Reading the interface between a minibinder and LppI

The starting design is a 63-residue helical minibinder, modelled against the mycobacterial lipoprotein LppI. Structures and outcomes alike are computed, so each change in binding reflects how a model rates the predicted interface.

Target sequence: MKVPSTGAPISEAIAWIEAGQAADPARYHGVTREDVTTELGDDIAFSAQGGKVSCLTDTKHTGDAMACLVSLTNPSPPPPTAYGEWKGGWVDFDGTNLRVGASRGDPGPFTNGNGPELANGDSLSFGDYRCRADQAGVFCVNYAHQSAIGLSSAGVEPFGCLRSVPPPDGVGAAFSC

Starting design: VTDFEENYDYFAEVYDRLRAGGASAAEARDYLKAINQALRDADDDDYDFLLRLQKLARDRLRQ

Folding the sequences together gives this model.
Amino acid sequence: MKVPSTGAPISEAIAWIEAGQAADPARYHGVTREDVTTELGDDIAFSAQGGKVSCLTDTKHTGDAMACLVSLTNPSPPPPTAYGEWKGGWVDFDGTNLRVGASRGDPGPFTNGNGPELANGDSLSFGDYRCRADQAGVFCVNYAHQSAIGLSSAGVEPFGCLRSVPPPDGVGAAFSC
Amino acid sequence: VTDFEENYDYFAEVYDRLRAGGASAAEARDYLKAINQALRDADDDDYDFLLRLQKLARDRLRQ
């Protein structure tokens, strides 16, 4: 089974993600920065690709969405409407919306650090999502909306119903179902 | 009600001790654990203050 190509059908992306070995979710409820670990309760966090991708949920502040920080090789420059520190690799995904690149006045939900490594070949299920880590990147599906994203240093790819739309102020690129 | 709001007097004291330079590294680490937990539950109004506390505690740990 091959890594989903750009524009692959959502069914191929889902099949690829589900072929990942299910990791134990209990391992992914903490974040660490500078040797201080913060427990997340029911929220999750994981890192992949040696820290080049870091994802988490923050239900109190973002509901059913997930956020990721990706070390992009060629991040988009900040739009004129951006304030504060530009994070070109900031990714927000909630199943119906994907946004890449954000103005952040602070580190946001990543201020407490990053979650443990999700090894290449493993997948992690949480809420309506399943994410698989791979050599090529991290691929996450939202089952409720039949949408998916691919995250790597090369960029952020939408799958399923996500289509390019004009980004809101302070956002680099946006996709909606 | 957030963890910060339930423990406002505690976090105000944390601010005073960190600002005055009276906290040990061990105390700052304990404060940082509490600050990090409070940030998870914080409303927008409280978030900036807690980030300032977090920076102060981290700066103390780096001394």

The binder rests its second and third helices on target strands and loops. From helix 2, Leu32 lies against target Val36, Asn36 and Gln37 meet target Thr38, and Arg40 reaches target Leu40 and Asp43. The connecting loop touches target Lys60 and His61. Helix 3 runs Tyr47, Leu51 and Gln54 along the target loop from Asp106 to Asn112, then brings Arg58 and Arg62 near target Arg33 and Glu34. Every substitution is in the binder, and each mutant is built on and compared with the running best, initially this design.

1. What does p.Arg40Met/p.Arg58Thr do? Predicted affinity falls sharply. Binder Arg40 forms a salt bridge with target Asp43 and a hydrogen bond to the target Leu40 backbone, whereas methionine only packs. In helix 3, Thr58 touches target Glu34 but gives up arginine's bond to the target Thr111 backbone. Either loss could contribute.

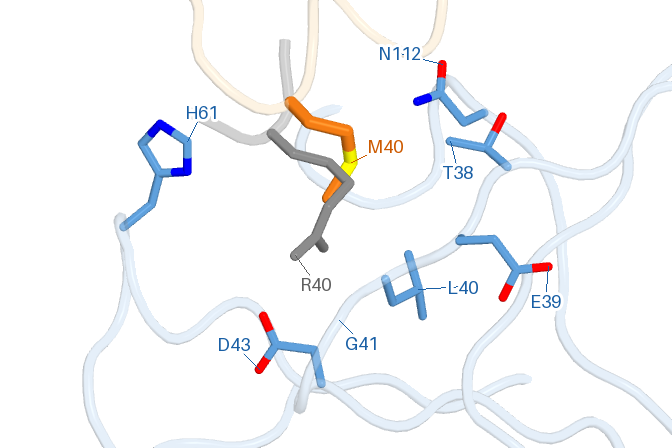
Position 40 in p.Arg40Met, with the old side chain gray, the new one orange and target residues, including Leu40 and Asp43, blue. Here and below, any dashes link polar atoms that lie close in one sampled model; the text counts only contacts that most of the models share.

2. How does p.Arg40Ala/p.Tyr47Asn fare? It scores far below the running best, and the model cannot place it reliably. Alanine cannot reproduce Arg40's polar contacts, and asparagine is probably too short for Tyr47's hydrogen bond to the target Gly108 backbone.

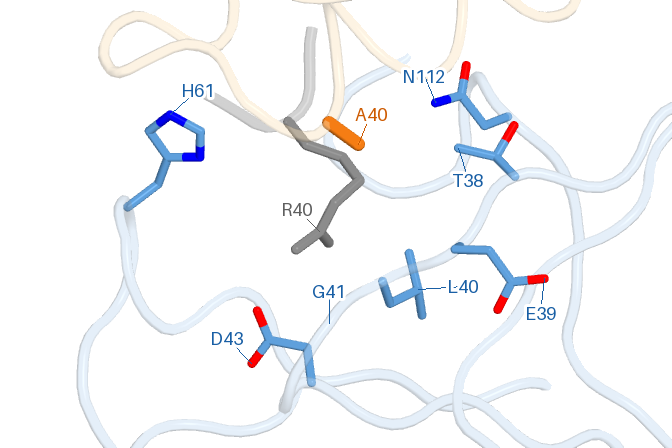
The p.Arg40Ala substitution beside target Leu40 and Asp43.

3. What follows from p.Ala42Val/p.Leu51His? The pair is predicted to be harmless, without a gain, and is not kept. Binder residue 42 bonds to target His61 through its backbone, which valine preserves. His51 trades leucine's packing on target Asp106 and Thr111 for target Pro107, suggesting some latitude here.

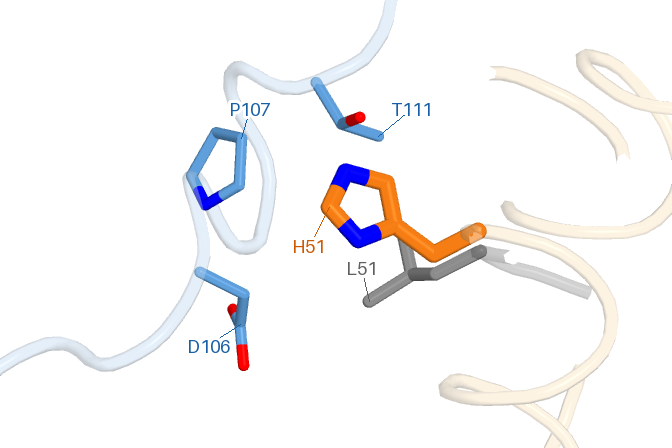
The p.Leu51His substitution with target Asp106, Pro107 and Thr111.

4. And p.Tyr47Glu/p.Leu51Val? This mutant is predicted to bind much worse, with no dependable placement. Glutamate could bring negative charge near target Asp106, while valine shortens a side chain that leans on the same loop. Both explanations are inferences.

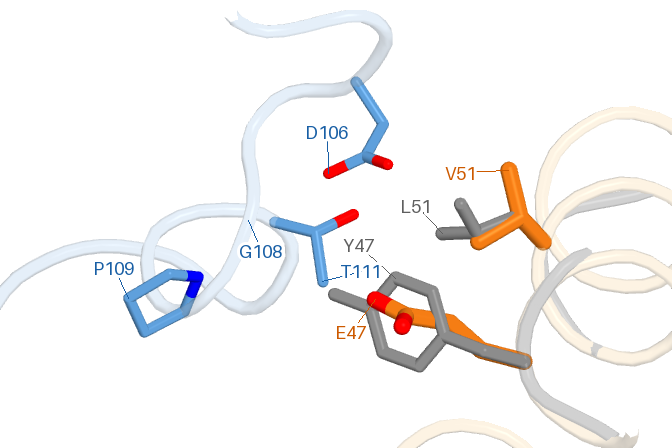
The p.Tyr47Glu/p.Leu51Val mutant laid onto the earlier pose, near target Asp106, Gly108 and Thr111.

5. Does p.Thr2Ser/p.Tyr47Phe change anything? Predicted affinity holds about level, and the starting design stays. Binder position 2 has no lasting target contact with either residue. Phe47 lacks the hydroxyl that bonds to target Gly108 and only grazes the loop, so that bond appears dispensable.

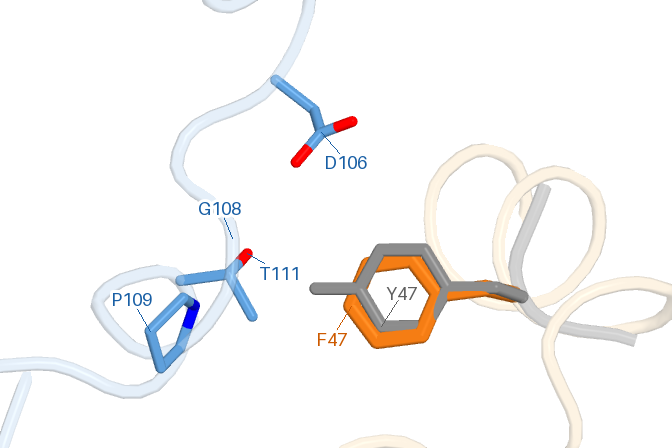
The p.Tyr47Phe substitution near target Asp106 and Gly108.

6. What comes of p.Arg40Gln/p.Gln54Glu? It is predicted to be very harmful, and its position on the target is uncertain. Glutamine lacks the charge to pair with target Asp43. Glutamate resembles binder Gln54 in shape but cannot donate hydrogen bonds, which may disrupt the links to target Thr111 and Asn112.

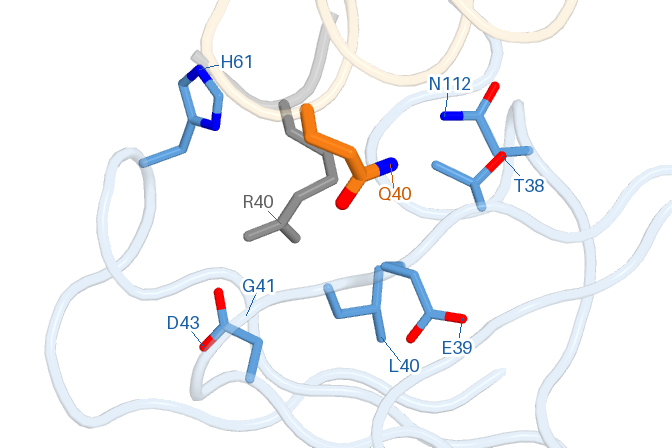
The p.Arg40Gln substitution beside target Leu40 and Asp43.

7. Where does p.Asp43Glu/p.Arg58Tyr land? It scores above the starting design and becomes the running best. Binder Glu43 retains the salt bridge with target Lys60. Tyr58 removes a positive charge from beside target Arg33, bonds to that residue's backbone and packs against it and target Glu34. Binder Gln54 gains bonds to target Arg33 and the Thr111 backbone. Relief of repulsion is plausible, though the substitutions are not tested separately.

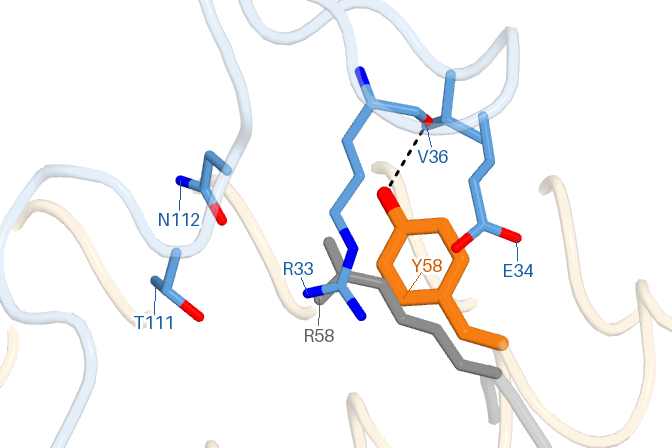
The p.Arg58Tyr substitution with target Arg33 and Glu34.

8. What is the effect of p.Leu39Met/p.Tyr58Leu? Predicted affinity drops steeply. Binder residue 39 only brushes the target in either form. Leu58 still packs against target Arg33 and Glu34 but loses tyrosine's backbone bond, and binder Gln54 lets go of Arg33. Simply being uncharged at 58 may not suffice.

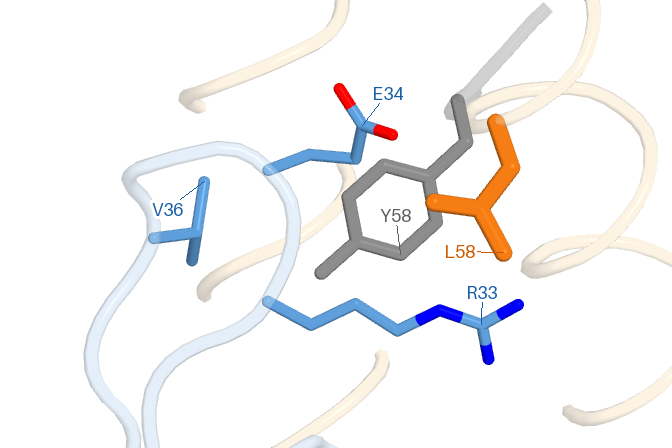
The p.Tyr58Leu substitution with target Arg33 and Glu34.

9. How does p.Asn36Thr/p.Ala42Leu compare? It scores far below the running best and finds no trustworthy pose. Binder Asn36 bridges target Thr38 and Asn112, an arrangement that shorter, branched threonine may not match. Leucine could also crowd the binder loop near target His61.

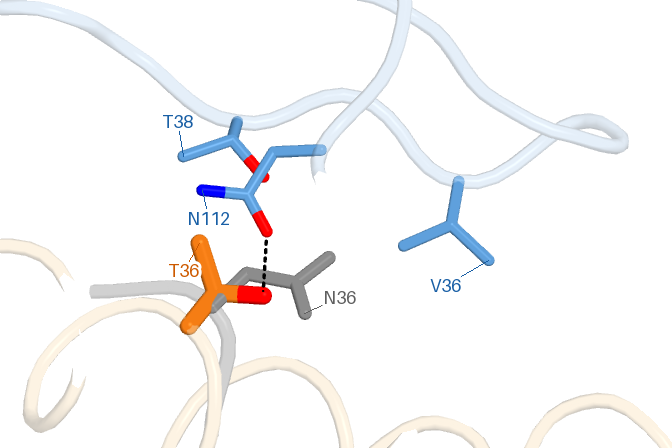
The p.Asn36Thr substitution near target Thr38 and Asn112.

10. What about p.Leu51Tyr/p.Gln54Tyr? The pair is predicted to be strongly harmful, leaving the binding geometry unresolved. Binder Gln54 bonds to target Arg33, Thr111 and Asn112, and a bulky ring is unlikely to reproduce that network. Tyr51 adds further bulk one helical turn away.

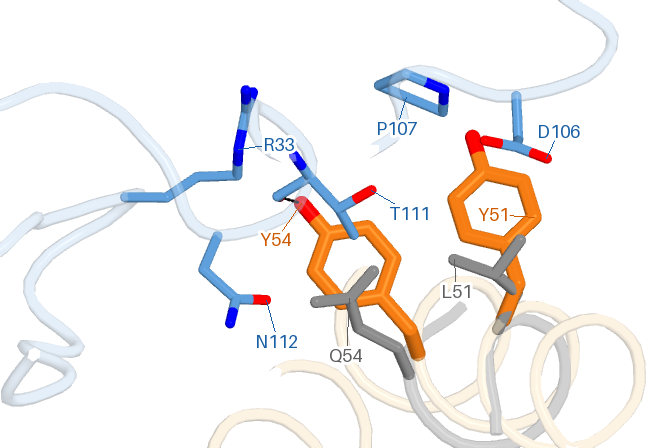
The p.Leu51Tyr/p.Gln54Tyr substitutions near target Arg33, Asp106, Thr111 and Asn112.

11. Does p.Ala34Val/p.Tyr47Leu matter? It scores about even with the running best, which stays. Binder position 34 makes no persistent target contact. Leu47 surrenders tyrosine's contacts with target Asp106 and Gly108 and just skims target His61, so even the aromatic ring seems optional.

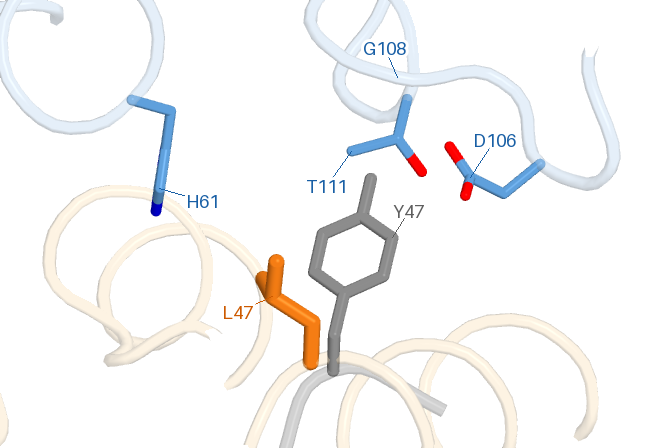
The p.Tyr47Leu substitution with target His61, Asp106 and Gly108.

12. What happens with p.Arg40Met/p.Gln54Asn? The mutant is predicted to bind far worse. Met40 packs against target Glu39 and Leu40 without arginine's salt bridge or hydrogen bond. Asn54, one carbon shorter than glutamine, keeps the bond to target Arg33 but misses target Thr111 and Asn112. Two polar anchors are thinned at once.

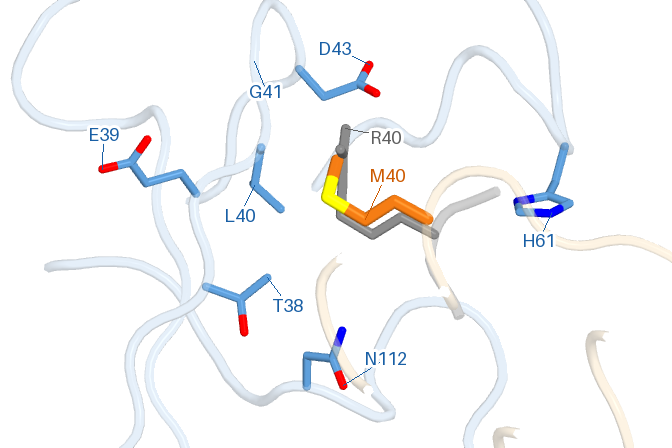
The p.Arg40Met substitution beside target Glu39, Leu40 and Asp43.

13. How is p.Leu32Met/p.Tyr47His rated? Predicted affinity falls a long way. Met32 packs on target Val36 as leucine does, while His47 leaves target Asp106 and Gly108 for His61. Farther off, binder Tyr58 loses its bond to target Arg33, and binder Arg62 its salt bridge with target Glu34. The local contacts do not explain the size of the drop.

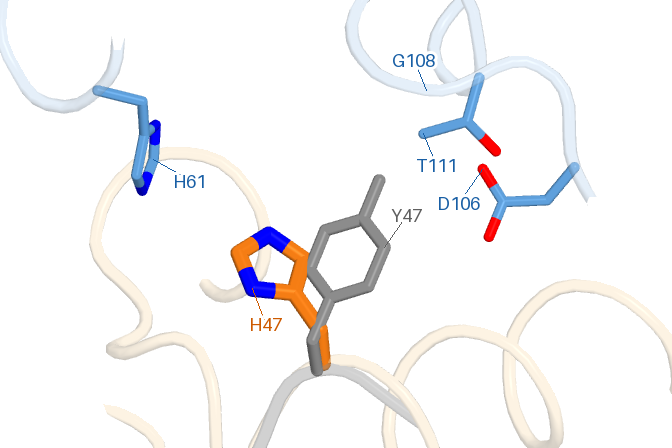
The p.Tyr47His substitution with target His61, Asp106 and Gly108.

14. What does p.Gln37Met/p.Gln54Leu bring? It is predicted to be very harmful, and the binder shifts. Met37 abandons glutamine's contacts with target Thr38 and Glu39. Leu54 packs on target Thr111, but its side chain cannot form hydrogen bonds. Binder Asn36 also loses its bond to target Thr38.

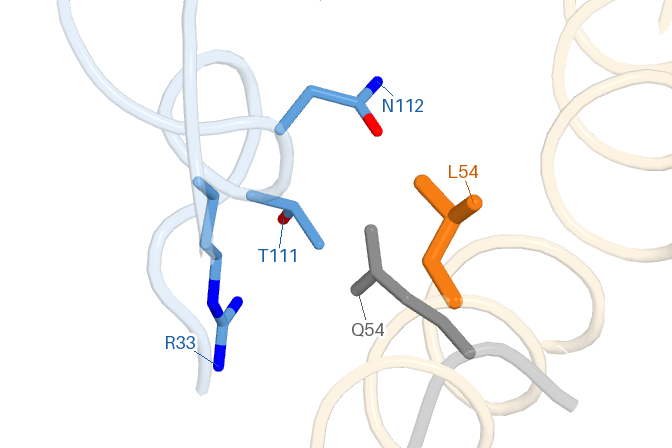
The p.Gln54Leu substitution with target Arg33, Thr111 and Asn112.

15. And p.Leu39Ala/p.Gln54Leu? This mutant scores far below the running best, with no convincing placement. Leucine again removes the amide at binder position 54, a likely cost. Binder Leu39 hardly meets the target, but shrinking it might loosen the binder's own packing.

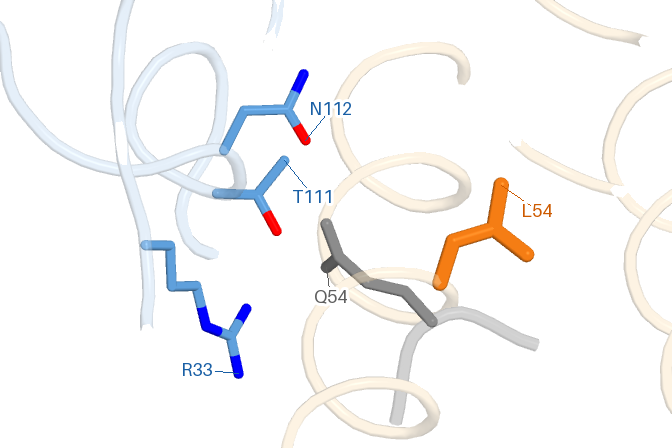
The p.Gln54Leu substitution laid onto the earlier pose, near target Arg33, Thr111 and Asn112.

16. What results from p.Arg29Asp/p.Glu43Lys? Predicted binding is much worse, and the binder adopts a different pose. Lys43 forfeits the salt bridge with target Lys60. Binder residue 29, previously at the edge of target Glu34 to Val36, now pairs with Lys60 and bonds to target His61. The two charge reversals probably undermine the original orientation.

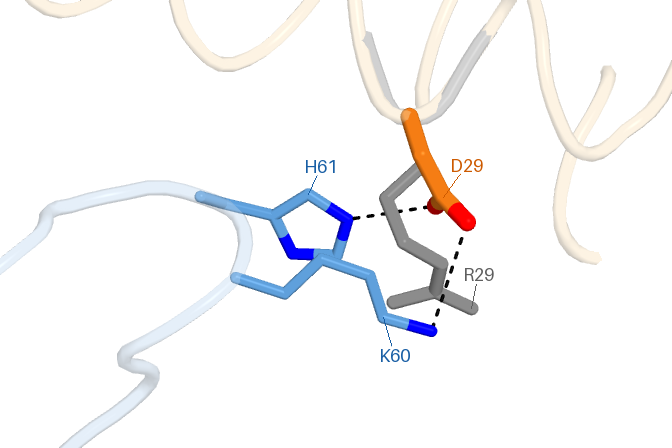
The p.Arg29Asp substitution near target Lys60 and His61, with the old binder laid onto the new pose.

17. How does p.Val1Met/p.Leu61Lys perform? It is predicted to be helpful and becomes the running best. Binder position 1 stays free of steady target contact. In helix 3, Leu61 only grazes target Glu34 and Val36, whereas Lys61 bonds to the Glu34 backbone and packs on Val36. Lysine's long carbon chain and terminal amine suit both jobs, making it the likelier contributor, though it is not tested alone.

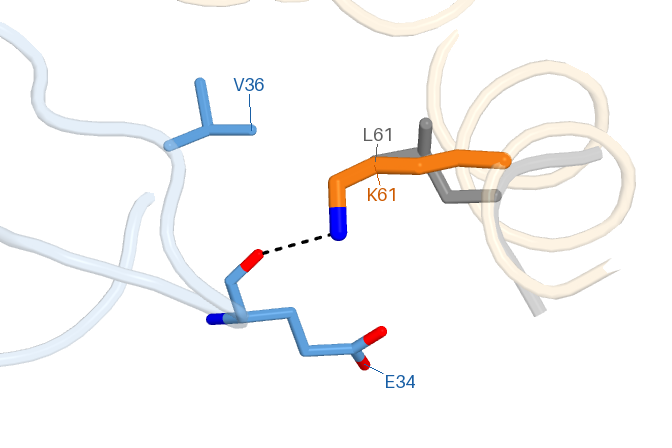
The p.Leu61Lys substitution with target Glu34 and Val36.

18. What does p.Tyr47Phe/p.Leu51Tyr do? Predicted affinity is essentially unchanged, and the pair is not kept. Phe47 replaces the bond to target Gly108 with packing on it and target Asp106. Tyr51 leaves target Thr111 to lie against Asp106 and Pro107. Its tolerance here points toward Tyr54 as the trouble in mutant 10, although the backgrounds differ.

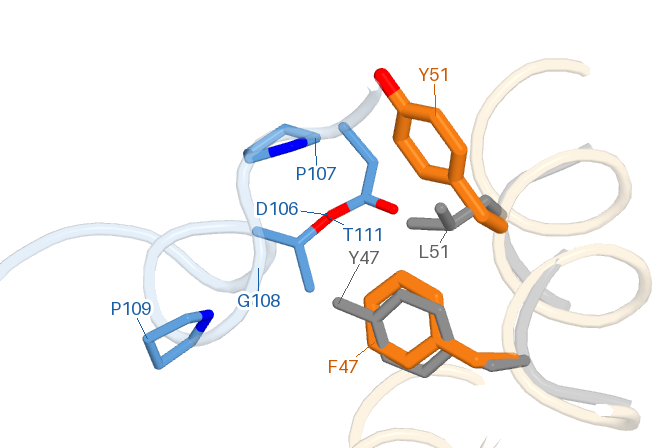
The p.Tyr47Phe/p.Leu51Tyr substitutions near target Asp106, Pro107 and Gly108.

The overall best is mutant 17, which carries p.Val1Met/p.Asp43Glu/p.Arg58Tyr/p.Leu61Lys. It is predicted to bind far better than the starting design, with a confidently modelled interface.

Final design: MTDFEENYDYFAEVYDRLRAGGASAAEARDYLKAINQALRDAEDDDYDFLLRLQKLAYDRKRQ

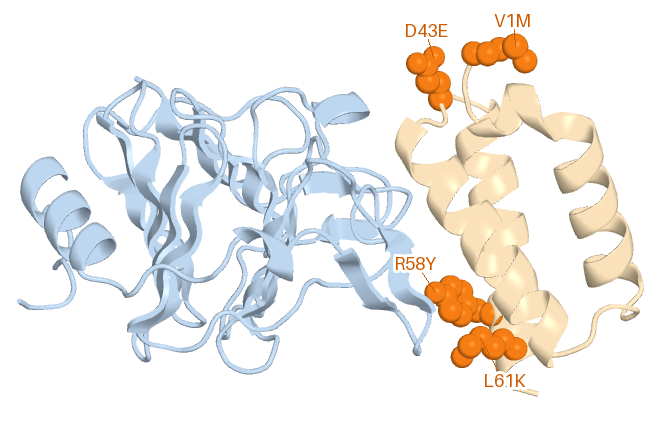
The final complex, with the target pale blue, the binder pale orange and side chains that differ from the start as orange spheres.

The predictions favor a binder anchored by well-placed polar groups: Arg40 for target Asp43 and the Leu40 backbone, Gln54 for target Arg33, Thr111 and Asn112, and probably Asn36 between target Thr38 and Asn112. Every mutant altering these positions scores far lower, though each carries a second substitution. Along target Arg33 to Val36, they favor Tyr58 and Lys61, which combine packing with bonds to the target backbone, alongside Leu32. An acidic residue at binder position 43 suits target Lys60.

There is more freedom facing the target loop around Pro107, where binder position 47 accepts tyrosine, phenylalanine or leucine, and position 51 accepts leucine, histidine or tyrosine. The predictions argue against removing the charge at binder position 40, shortening or replacing the amide at 54, reversing the charges at 29 and 43 together and, more tentatively, putting asparagine, glutamate or histidine at 47.